Engineer: The target is a glyoxalase-like domain-containing protein from Actinomycetes, possibly just one domain of it. The site spans several strands, nearby loops and the start of a helix. The binder is a 91-residue minibinder.

Target: MGTFWTLGCDADDPQRLAAFWALALGYVKEPGFDEPDNASIVDPDGRGPAIGFLKVPEGKSAKNRTHIDIRVAGPGPWDMAERARLIRKKVPELVAAGATVVREEWYGDVLGHVVMHDPEGNEFCVA

Starting binder: GKTLSEEATFPDGVTIKVTLESEDDGLDDWDVEVEVEADSPEALSYGIEDKIQYVFWLIYKEVEDEDLKDVVEDLMEEALENMDEIKYSVN

This is the structural model for those sequences.
Amino acid sequence: MGTFWTLGCDADDPQRLAAFWALALGYVKEPGFDEPDNASIVDPDGRGPAIGFLKVPEGKSAKNRTHIDIRVAGPGPWDMAERARLIRKKVPELVAAGATVVREEWYGDVLGHVVMHDPEGNEFCVA
Amino acid sequence: GKTLSEEATFPDGVTIKVTLESEDDGLDDWDVEVEVEADSPEALSYGIEDKIQYVFWLIYKEVEDEDLKDVVEDLMEEALENMDEIKYSVN
């Protein structure tokens, strides 16, 4: 059994970034983190780690050395055409919420994953 | 015997070949070989499992026998559970 863990993210606007990631992951805001300088989101199903957001004075000046992968098909099914369809459905929703597309990676003629930036320019993938 | 094989080359310089082989025409005793060839060590860094799944899917979609499709899916799951047995090479 693995150790319980959480993810911490630095942010310029913790509440706004937390709202984006809650929408992206199907998470909800954790009560008690309502101030401008921090936010927290939790998996309502209790499966994934909580993610906290802390305001910092530093702007982003370099590529992040870690990123979140949003797994739209979960651990399966492995039908690559259906997986690609789910990616195509998710990406526009994220763009509407403030993300931008960086690039698409194709496996033959099937969309394999999409690299994106969140509203604060943090890299992540939809796969 | 029966052999099912597919290969794909990806834009980042990875080539993956999956070979499934049985000595008879049955559904038992299939052997799996996954070969990963990369143009550089950097090409091995991301998404290898997703790409392996894609190559298995190329086999899966061409099989018409539903029982054999189940075998392909089971072999894919086994291969992903045993990633340390995959043959990697860098050119």
């Amino acid at each position: 059994m693995g150790t319980f863990w959480t993810l911490g993210c630095d942010a310029d606007d913790p509440q706004r970034l937390a709202a984006f990631w809650a929408l992206a992951l199907g998470y909800v805001k954790e009560p008690g983190f309502d101030e401008p300088d921090n936010a927290s989101i939790v998996d309502p199903d209790g499966r994934g780690p909580a993610i906290g957001f802390l305001k910092v004075p530093e702007g982003k000046s370099a590529k992040n050395r870690t990123h979140i992968d949003i797994r739209v098909a979960g651990p399966g099914p492995w039908d690559m055409a259906e997986r690609a369809r789910l990616i195509r459905k998710k990406v526009p929703e994220l763009v509407a919420a403030g993300a931008t597309v960086v690039r698409e990676e194709w496996y033959g003629d099937v969309l394999g994953h999409v690299v994106m930036h969140d509203p604060e320019g943090n890299e992540f993938c939809v796969a | 015997g029966k052999t099912l094989s597919e290969e794909a080359t990806f834009p980042d310089g990875v080539t993956i070949k999956v070979t499934l082989e049985s000595e008879d025409d049955g559904l038992d005793d299939w052997d799996v070989e996954v070969e990963v060839e990369a143009d550089s060590p950097e090409a091995l860094s991301y998404g290898i499992e997703d790409k392996i799944q894609y190559v298995f899917w190329l086999i899966y979609k061409e099989v018409e026998d539903e029982d054999l499709k189940d075998v392909v899916e089971d072999l894919m799951e086994e291969a992903l559970e045993n990633m340390d047995e995959i043959k990697y090479s860098v050119n």

How do they meet?

Analyst: Every complex here is a computed model, and every outcome a prediction rather than a measurement. The binder's first helix supplies most contacts: Asp50 pairs with target Arg71 and Arg83, while Tyr54 and Trp57 lie against target Met80 and Val110. Binder Phe10, Lys51 and Tyr54 touch target Tyr107, and the second helix reaches target Trp78.

Engineer: Does E73R damage binding?

Analyst: It doesn't; predicted binding is stable. Glu73, in the binder's second helix, rests on target Trp78, whereas arginine only grazes target Pro77. Neither forms a salt bridge, which may be why reversing the charge matters little. The baseline, our best design so far, stays.

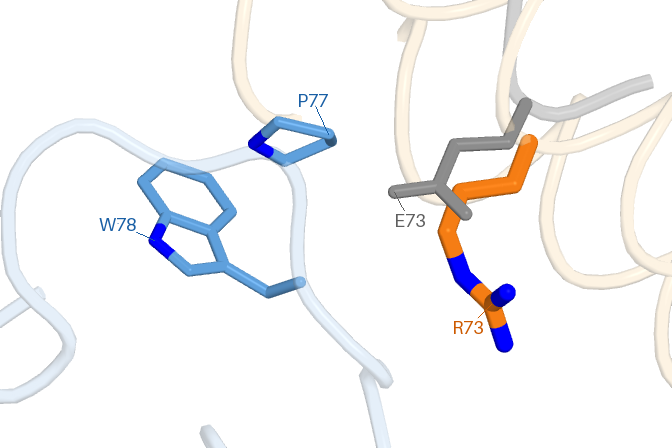
E73R near target Pro77 and Trp78, with the old side chain gray, the new one orange and target residues blue. Dashes in these pictures mark polar contacts in a single prediction; the text follows the consensus of the predictions, so the two can differ.

Engineer: Does D50I/Y54W tend to improve or spoil binding?

Analyst: It spoils predicted binding badly, leaving no reliable pose. Isoleucine cannot replace Asp50's salt bridges to the target arginines, and tryptophan may be too bulky for Tyr54's place among target Met80, Tyr107 and Val110. Either edit could be responsible.

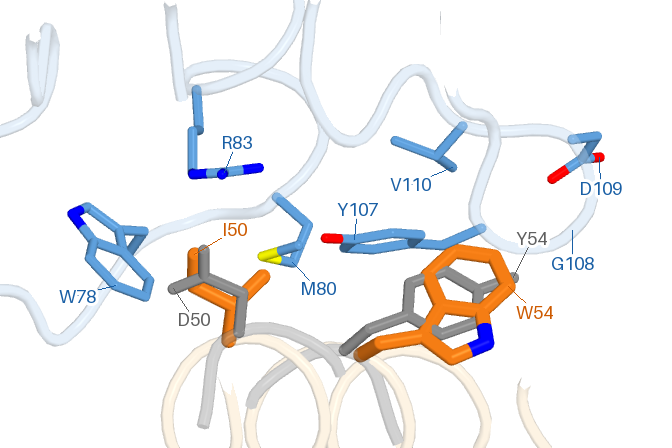
D50I/Y54W beside target Met80, Arg83, Tyr107 and Val110.

Engineer: Does D12S reduce affinity?

Analyst: No, predicted affinity increases. Asp12, in a binder loop, has no lasting target contact. Serine hydrogen-bonds to target Glu105, and binder Lys51 gains a salt bridge to the same glutamate. Removing a negative charge near it plausibly helps both. This becomes the baseline.

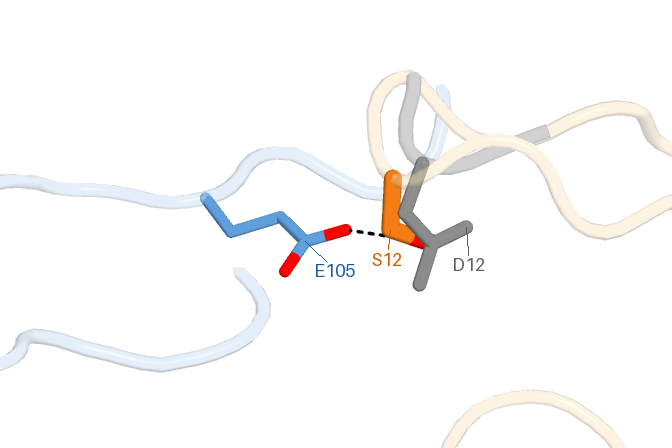
D12S beside target Glu105.

Engineer: In what direction, if any, would F10Y/D50I/E73F move binding?

Analyst: Sharply downward in the prediction, with no dependable pose. In the baseline, binder Phe10 touches target Tyr107 and binder Glu73 just brushes target Trp78. Asp50 again gives up its charge, making it the common suspect, though three edits share the result.

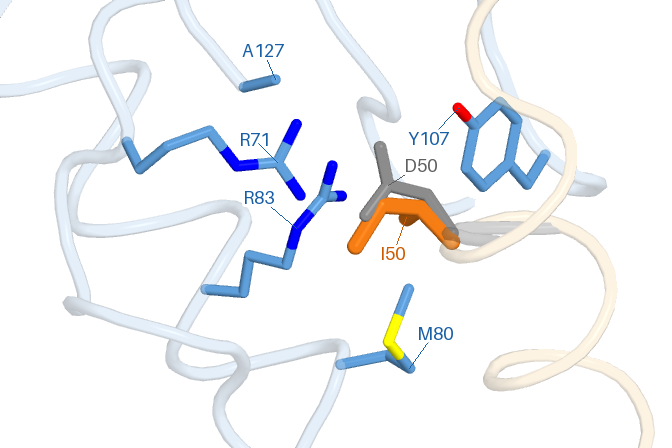
D50I, with the variant overlaid on the earlier pose, near target Arg71, Arg83 and Tyr107.

Engineer: Is the binder worse than the baseline after Y46M/Y54V?

Analyst: Yes, it is predicted to bind far worse, and the model cannot place it confidently. In the baseline, the binder's loop residue Tyr46 lies against target His67, Asp69, His113 and Cys125. Replacing it and Tyr54 removes two broad aromatic surfaces, which methionine and the short valine probably cannot match.

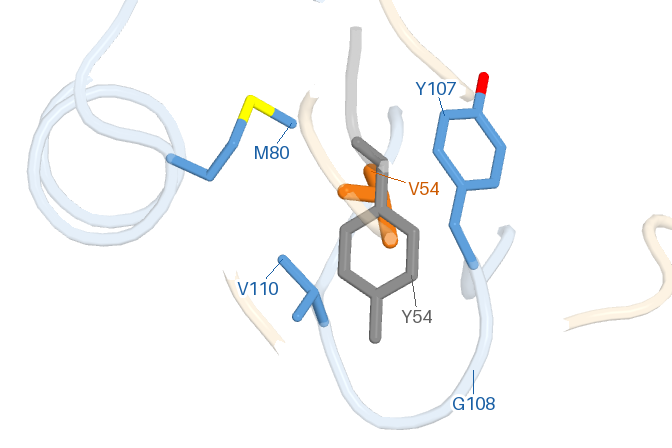
Y54V beside target Met80, Tyr107 and Val110.

Engineer: If G47K/Y60W were made, would binding suffer?

Analyst: No, predicted binding would improve. Gly47, in a binder loop, hardly reaches target Tyr107. Lysine forms a salt bridge with target Asp69 and lies along target His113 and Cys125, taking over those two contacts from binder Tyr46, which now hydrogen-bonds to target His67. In the binder's first helix, Trp60 loses Tyr60's contact with target Trp78, while Asp50 picks one up. Lysine looks the likelier contributor, but it isn't isolated. Both edits carry forward.

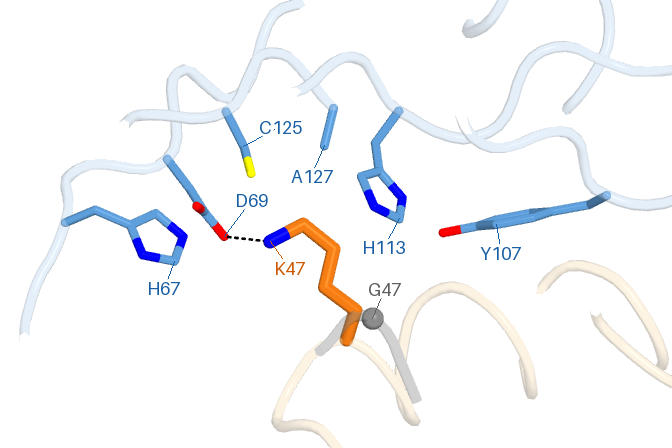
G47K beside target His67, Asp69, His113 and Cys125.

Engineer: Does E77K harm binding?

Analyst: It doesn't; modelled binding holds. This position in the binder's second helix rests on target Pro77 with either residue, presumably through the side chain's carbon stem rather than its charged tip. Glu77 stays.

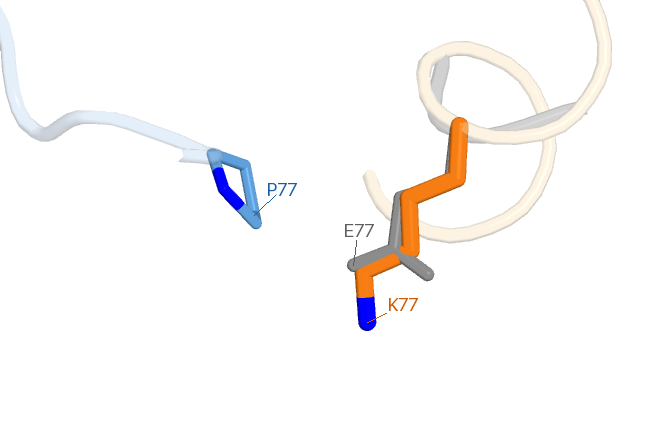
E77K beside target Pro77.

Engineer: Is T9K/F56L/E73M likely to help or hurt?

Analyst: It is predicted to help. Binder positions 9 and 56 have no steady target contact before or after. Glu73 has none in this baseline either, but methionine settles on target Pro77, a good nonpolar match. Binder Leu80 also gains target Gly76 and Pro77, and binder Trp57 hydrogen-bonds to target Asp79. The second helix seems better seated, although the credit belongs to the set. All three join the baseline.

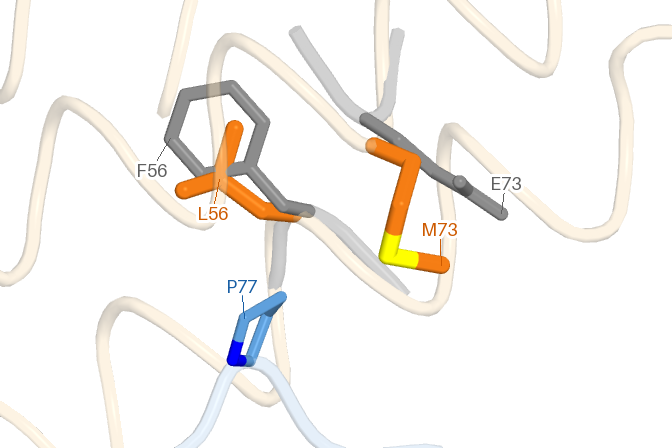
E73M and F56L, with target Pro77.

Engineer: Does Y46V/D50N lower affinity?

Analyst: Yes, computed affinity falls steeply. Valine loses Tyr46's hydrogen bond to target His67 and its packing on His67 and Cys125. Asn50 still touches target Trp78 and Tyr107, but offers only a hydrogen bond to target Arg71 in place of the salt bridges to Arg71 and Arg83. A new pairing of binder Glu49 with that Arg71 apparently cannot compensate.

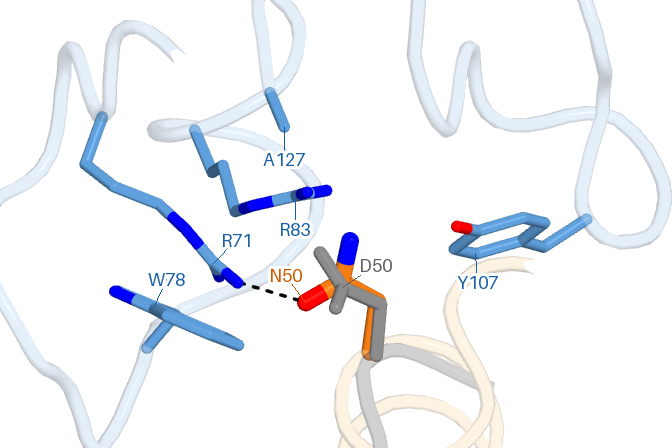
D50N beside target Arg71, Trp78, Arg83 and Tyr107.

Engineer: Which way would F10M move binding?

Analyst: Neither way; the prediction stays put. On the binder's first strand, methionine leans on target Tyr107 as phenylalanine does, suggesting that this contact needs no aromatic ring. The baseline keeps Phe10.

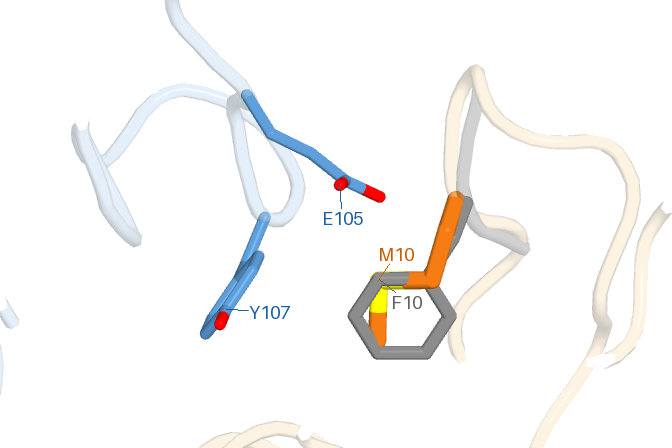
F10M near target Glu105 and Tyr107.

Engineer: With Met73 now present, does E77K make a worse binder?

Analyst: No, it is expected to bind about the same. Lysine again preserves the contact with target Pro77, so charge here seems unimportant in both backgrounds. It isn't adopted.

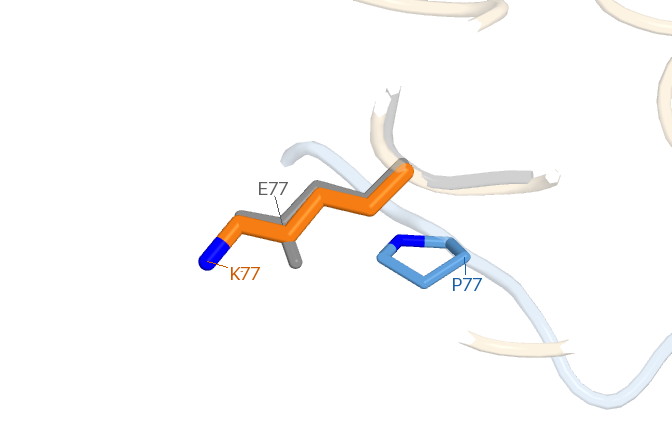
E77K and target Pro77.

Engineer: Would binding suffer with E33S?

Analyst: No, predicted binding would hold steady. Neither residue, on the binder's third strand, engages the target. Elsewhere, binder Pro11 and Ser12 add contacts with target Glu105, while binder Tyr46 loses its packing on target His67. The baseline stands.

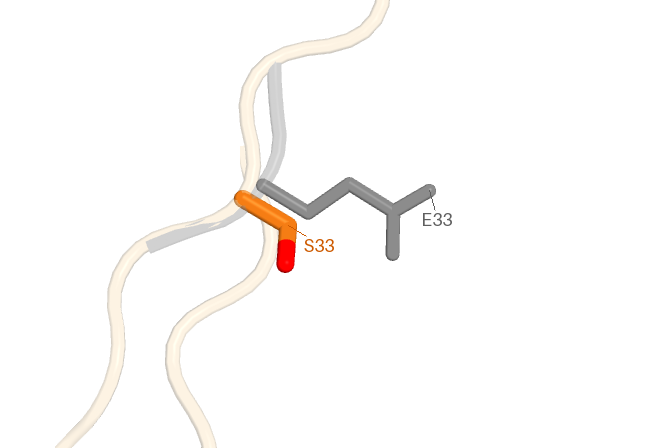
E33S, with no target residue close enough to draw.

Engineer: Does K9S damage binding?

Analyst: It doesn't; computed binding is stable. Neither lysine nor serine at this binder strand position holds a target contact. That suggests Lys9 contributes little to the earlier three-edit gain, though it stays.

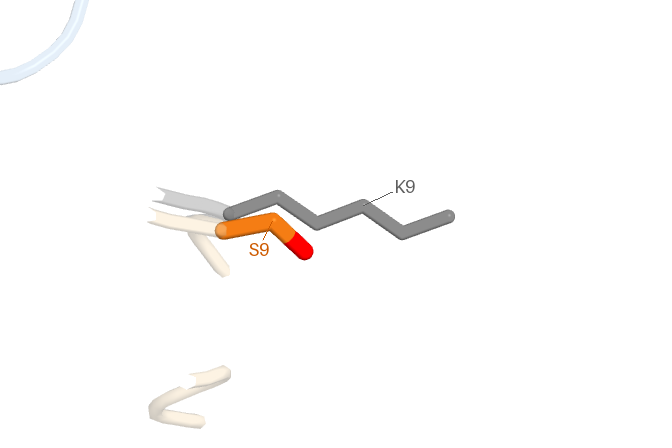
K9S, with no target residue near enough to show.

Engineer: Does D28E/M83R tend to improve or spoil binding?

Analyst: It seems to do neither in the prediction. Both positions lie in binder loops and lack steady target contacts before and after, so the new side chains appear to have nothing to engage. Neither is kept.

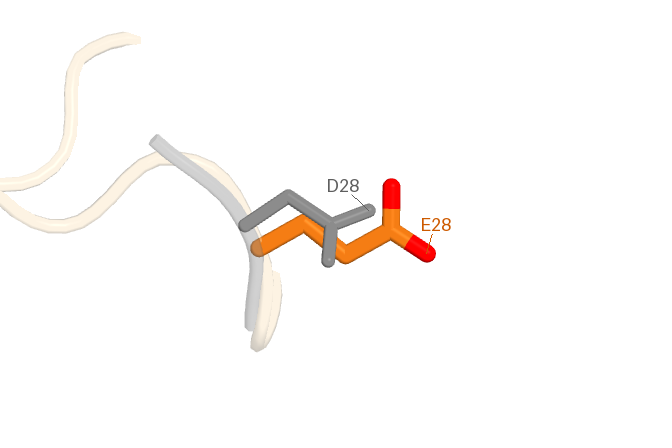
D28E, with no target residue within drawing range.

Engineer: Does F10L/D50N reduce affinity?

Analyst: Yes, predicted affinity drops greatly. Leucine keeps Phe10's contact with target Tyr107. Asn50 hydrogen-bonds to that tyrosine but loses the salt bridges to target Arg71 and Arg83, and new hydrogen bonds from binder Tyr46 and Gln53 don't rescue the variant. Since methionine is tolerated at position 10, the lost charge is the more plausible cause.

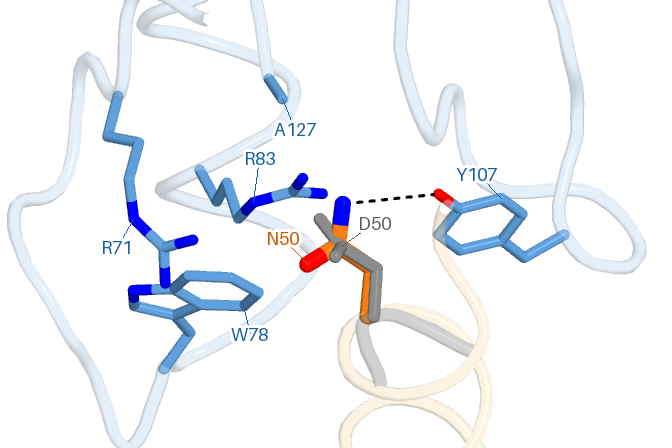
D50N near target Arg71, Trp78, Arg83 and Tyr107.

Engineer: Where would F10K/Y54H take binding?

Analyst: Far downward, by prediction, and no trustworthy pose emerges. Lysine puts a charge where binder Phe10 meets target Tyr107. Histidine is smaller and more polar than Tyr54, so it may cover target Met80, Tyr107 and Val110 poorly. The two effects can't be separated.

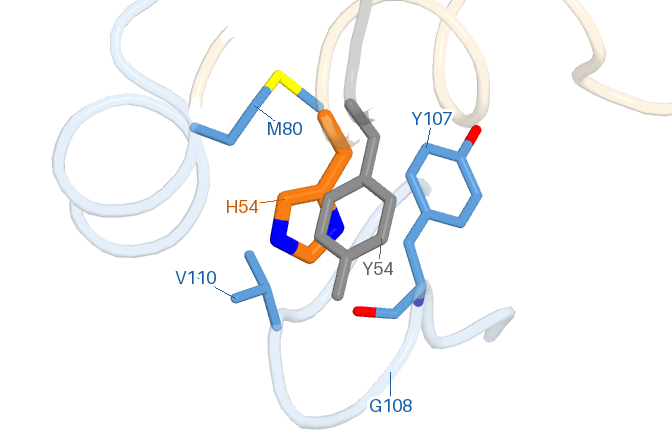
Y54H, with the variant overlaid on the earlier pose, near target Met80, Tyr107 and Val110.

Engineer: Is the binder worse after M76Q/L80A?

Analyst: Yes, it is predicted to bind worse. In the binder's second helix, Gln76 still touches target Pro77 as Met76 does, but Ala80 loses leucine's reach to target Gly76 and Pro77. Binder Met73 comes off that proline too. A thinner nonpolar patch probably explains the decline.

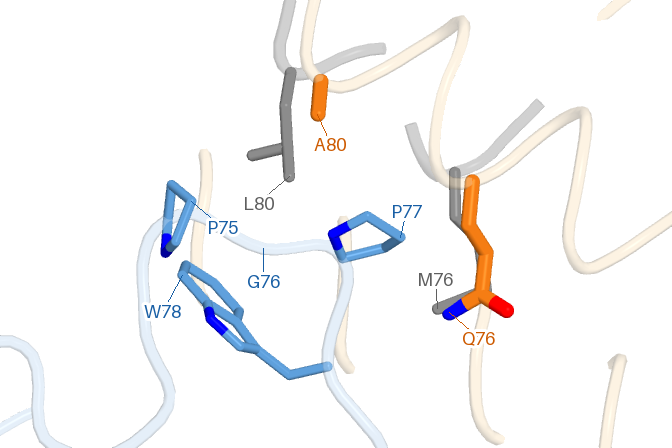
M76Q/L80A beside target Pro75, Gly76, Pro77 and Trp78.

Engineer: If P11Y/K51F were made, would binding suffer?

Analyst: Yes, modelled binding would suffer. The binder's loop residue Pro11 only skims target Glu105 and Trp106, whereas tyrosine lies against target Glu105, Tyr107 and His113. Phe51 retains Lys51's contact with that Tyr107 but forfeits the salt bridge to Glu105. Other contacts shift both ways. The added aromatic packing may not repay the lost charge pair, or the loop may miss proline's rigidity.

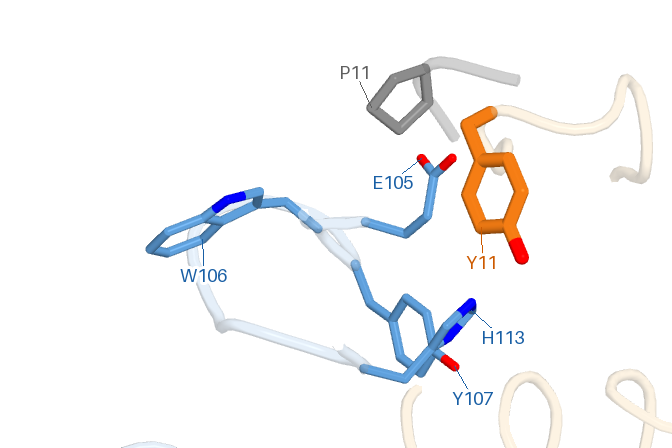
P11Y beside target Glu105, Trp106, Tyr107 and His113.

Engineer: Does S12N damage binding?

Analyst: It doesn't; predicted binding is stable, although asparagine loses binder Ser12's hydrogen bond to target Glu105. The earlier D12S gain may therefore owe more to removing a negative charge than to that bond. Ser12 stays.

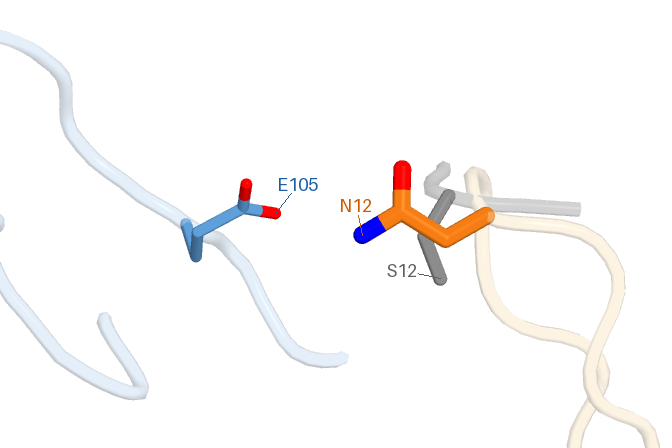
S12N beside target Glu105.

Engineer: Which design comes out best overall?

Analyst: The one carrying T9K/D12S/G47K/F56L/Y60W/E73M. It is predicted to bind far better than the start, with a confidently modelled interface.

Final binder: GKTLSEEAKFPSGVTIKVTLESEDDGLDDWDVEVEVEADSPEALSYKIEDKIQYVLWLIWKEVEDEDLKDVVMDLMEEALENMDEIKYSVN

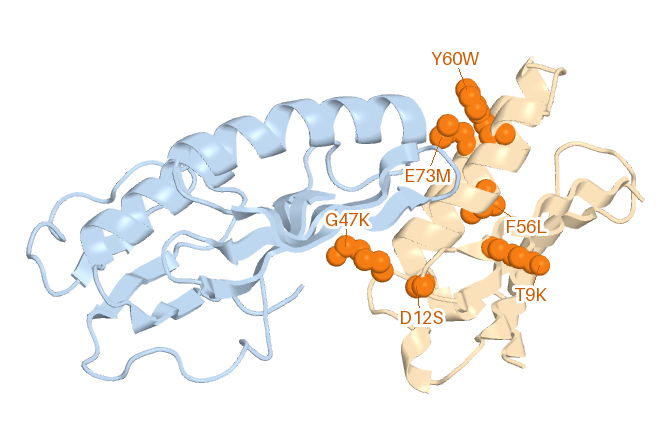
The whole final complex, with the target pale blue, the binder pale orange and side chains that differ from the start as orange spheres.

Engineer: What does this target want from a binder?

Analyst: The predictions favor matched charges around an aromatic core. On the binder, that means Asp50 facing target Arg71 and Arg83, Lys47 reaching target Asp69 despite lying near Arg71, and Lys51 pairing with target Glu105, with a neutral polar residue at binder position 12.

For packing, they favor binder Tyr46 against target His67 and Cys125, and binder Tyr54 over target Met80, Tyr107 and Val110. Binder Trp57, never varied, adds packing and a hydrogen bond to target Asp79. Phenylalanine or methionine at binder position 10 suits target Tyr107, and the nonpolar Met73, Met76 and Leu80 of the binder cover target Pro77. Binder positions 9, 28, 33, 77 and 83 tolerate the changes tried.

Avoid an acid at binder position 12, neutralizing Asp50 or Lys51, replacing Tyr46 or Tyr54, and trimming the patch over target Pro77. Apart from position 12, those cautions come from combined edits, so each position's individual share remains an inference.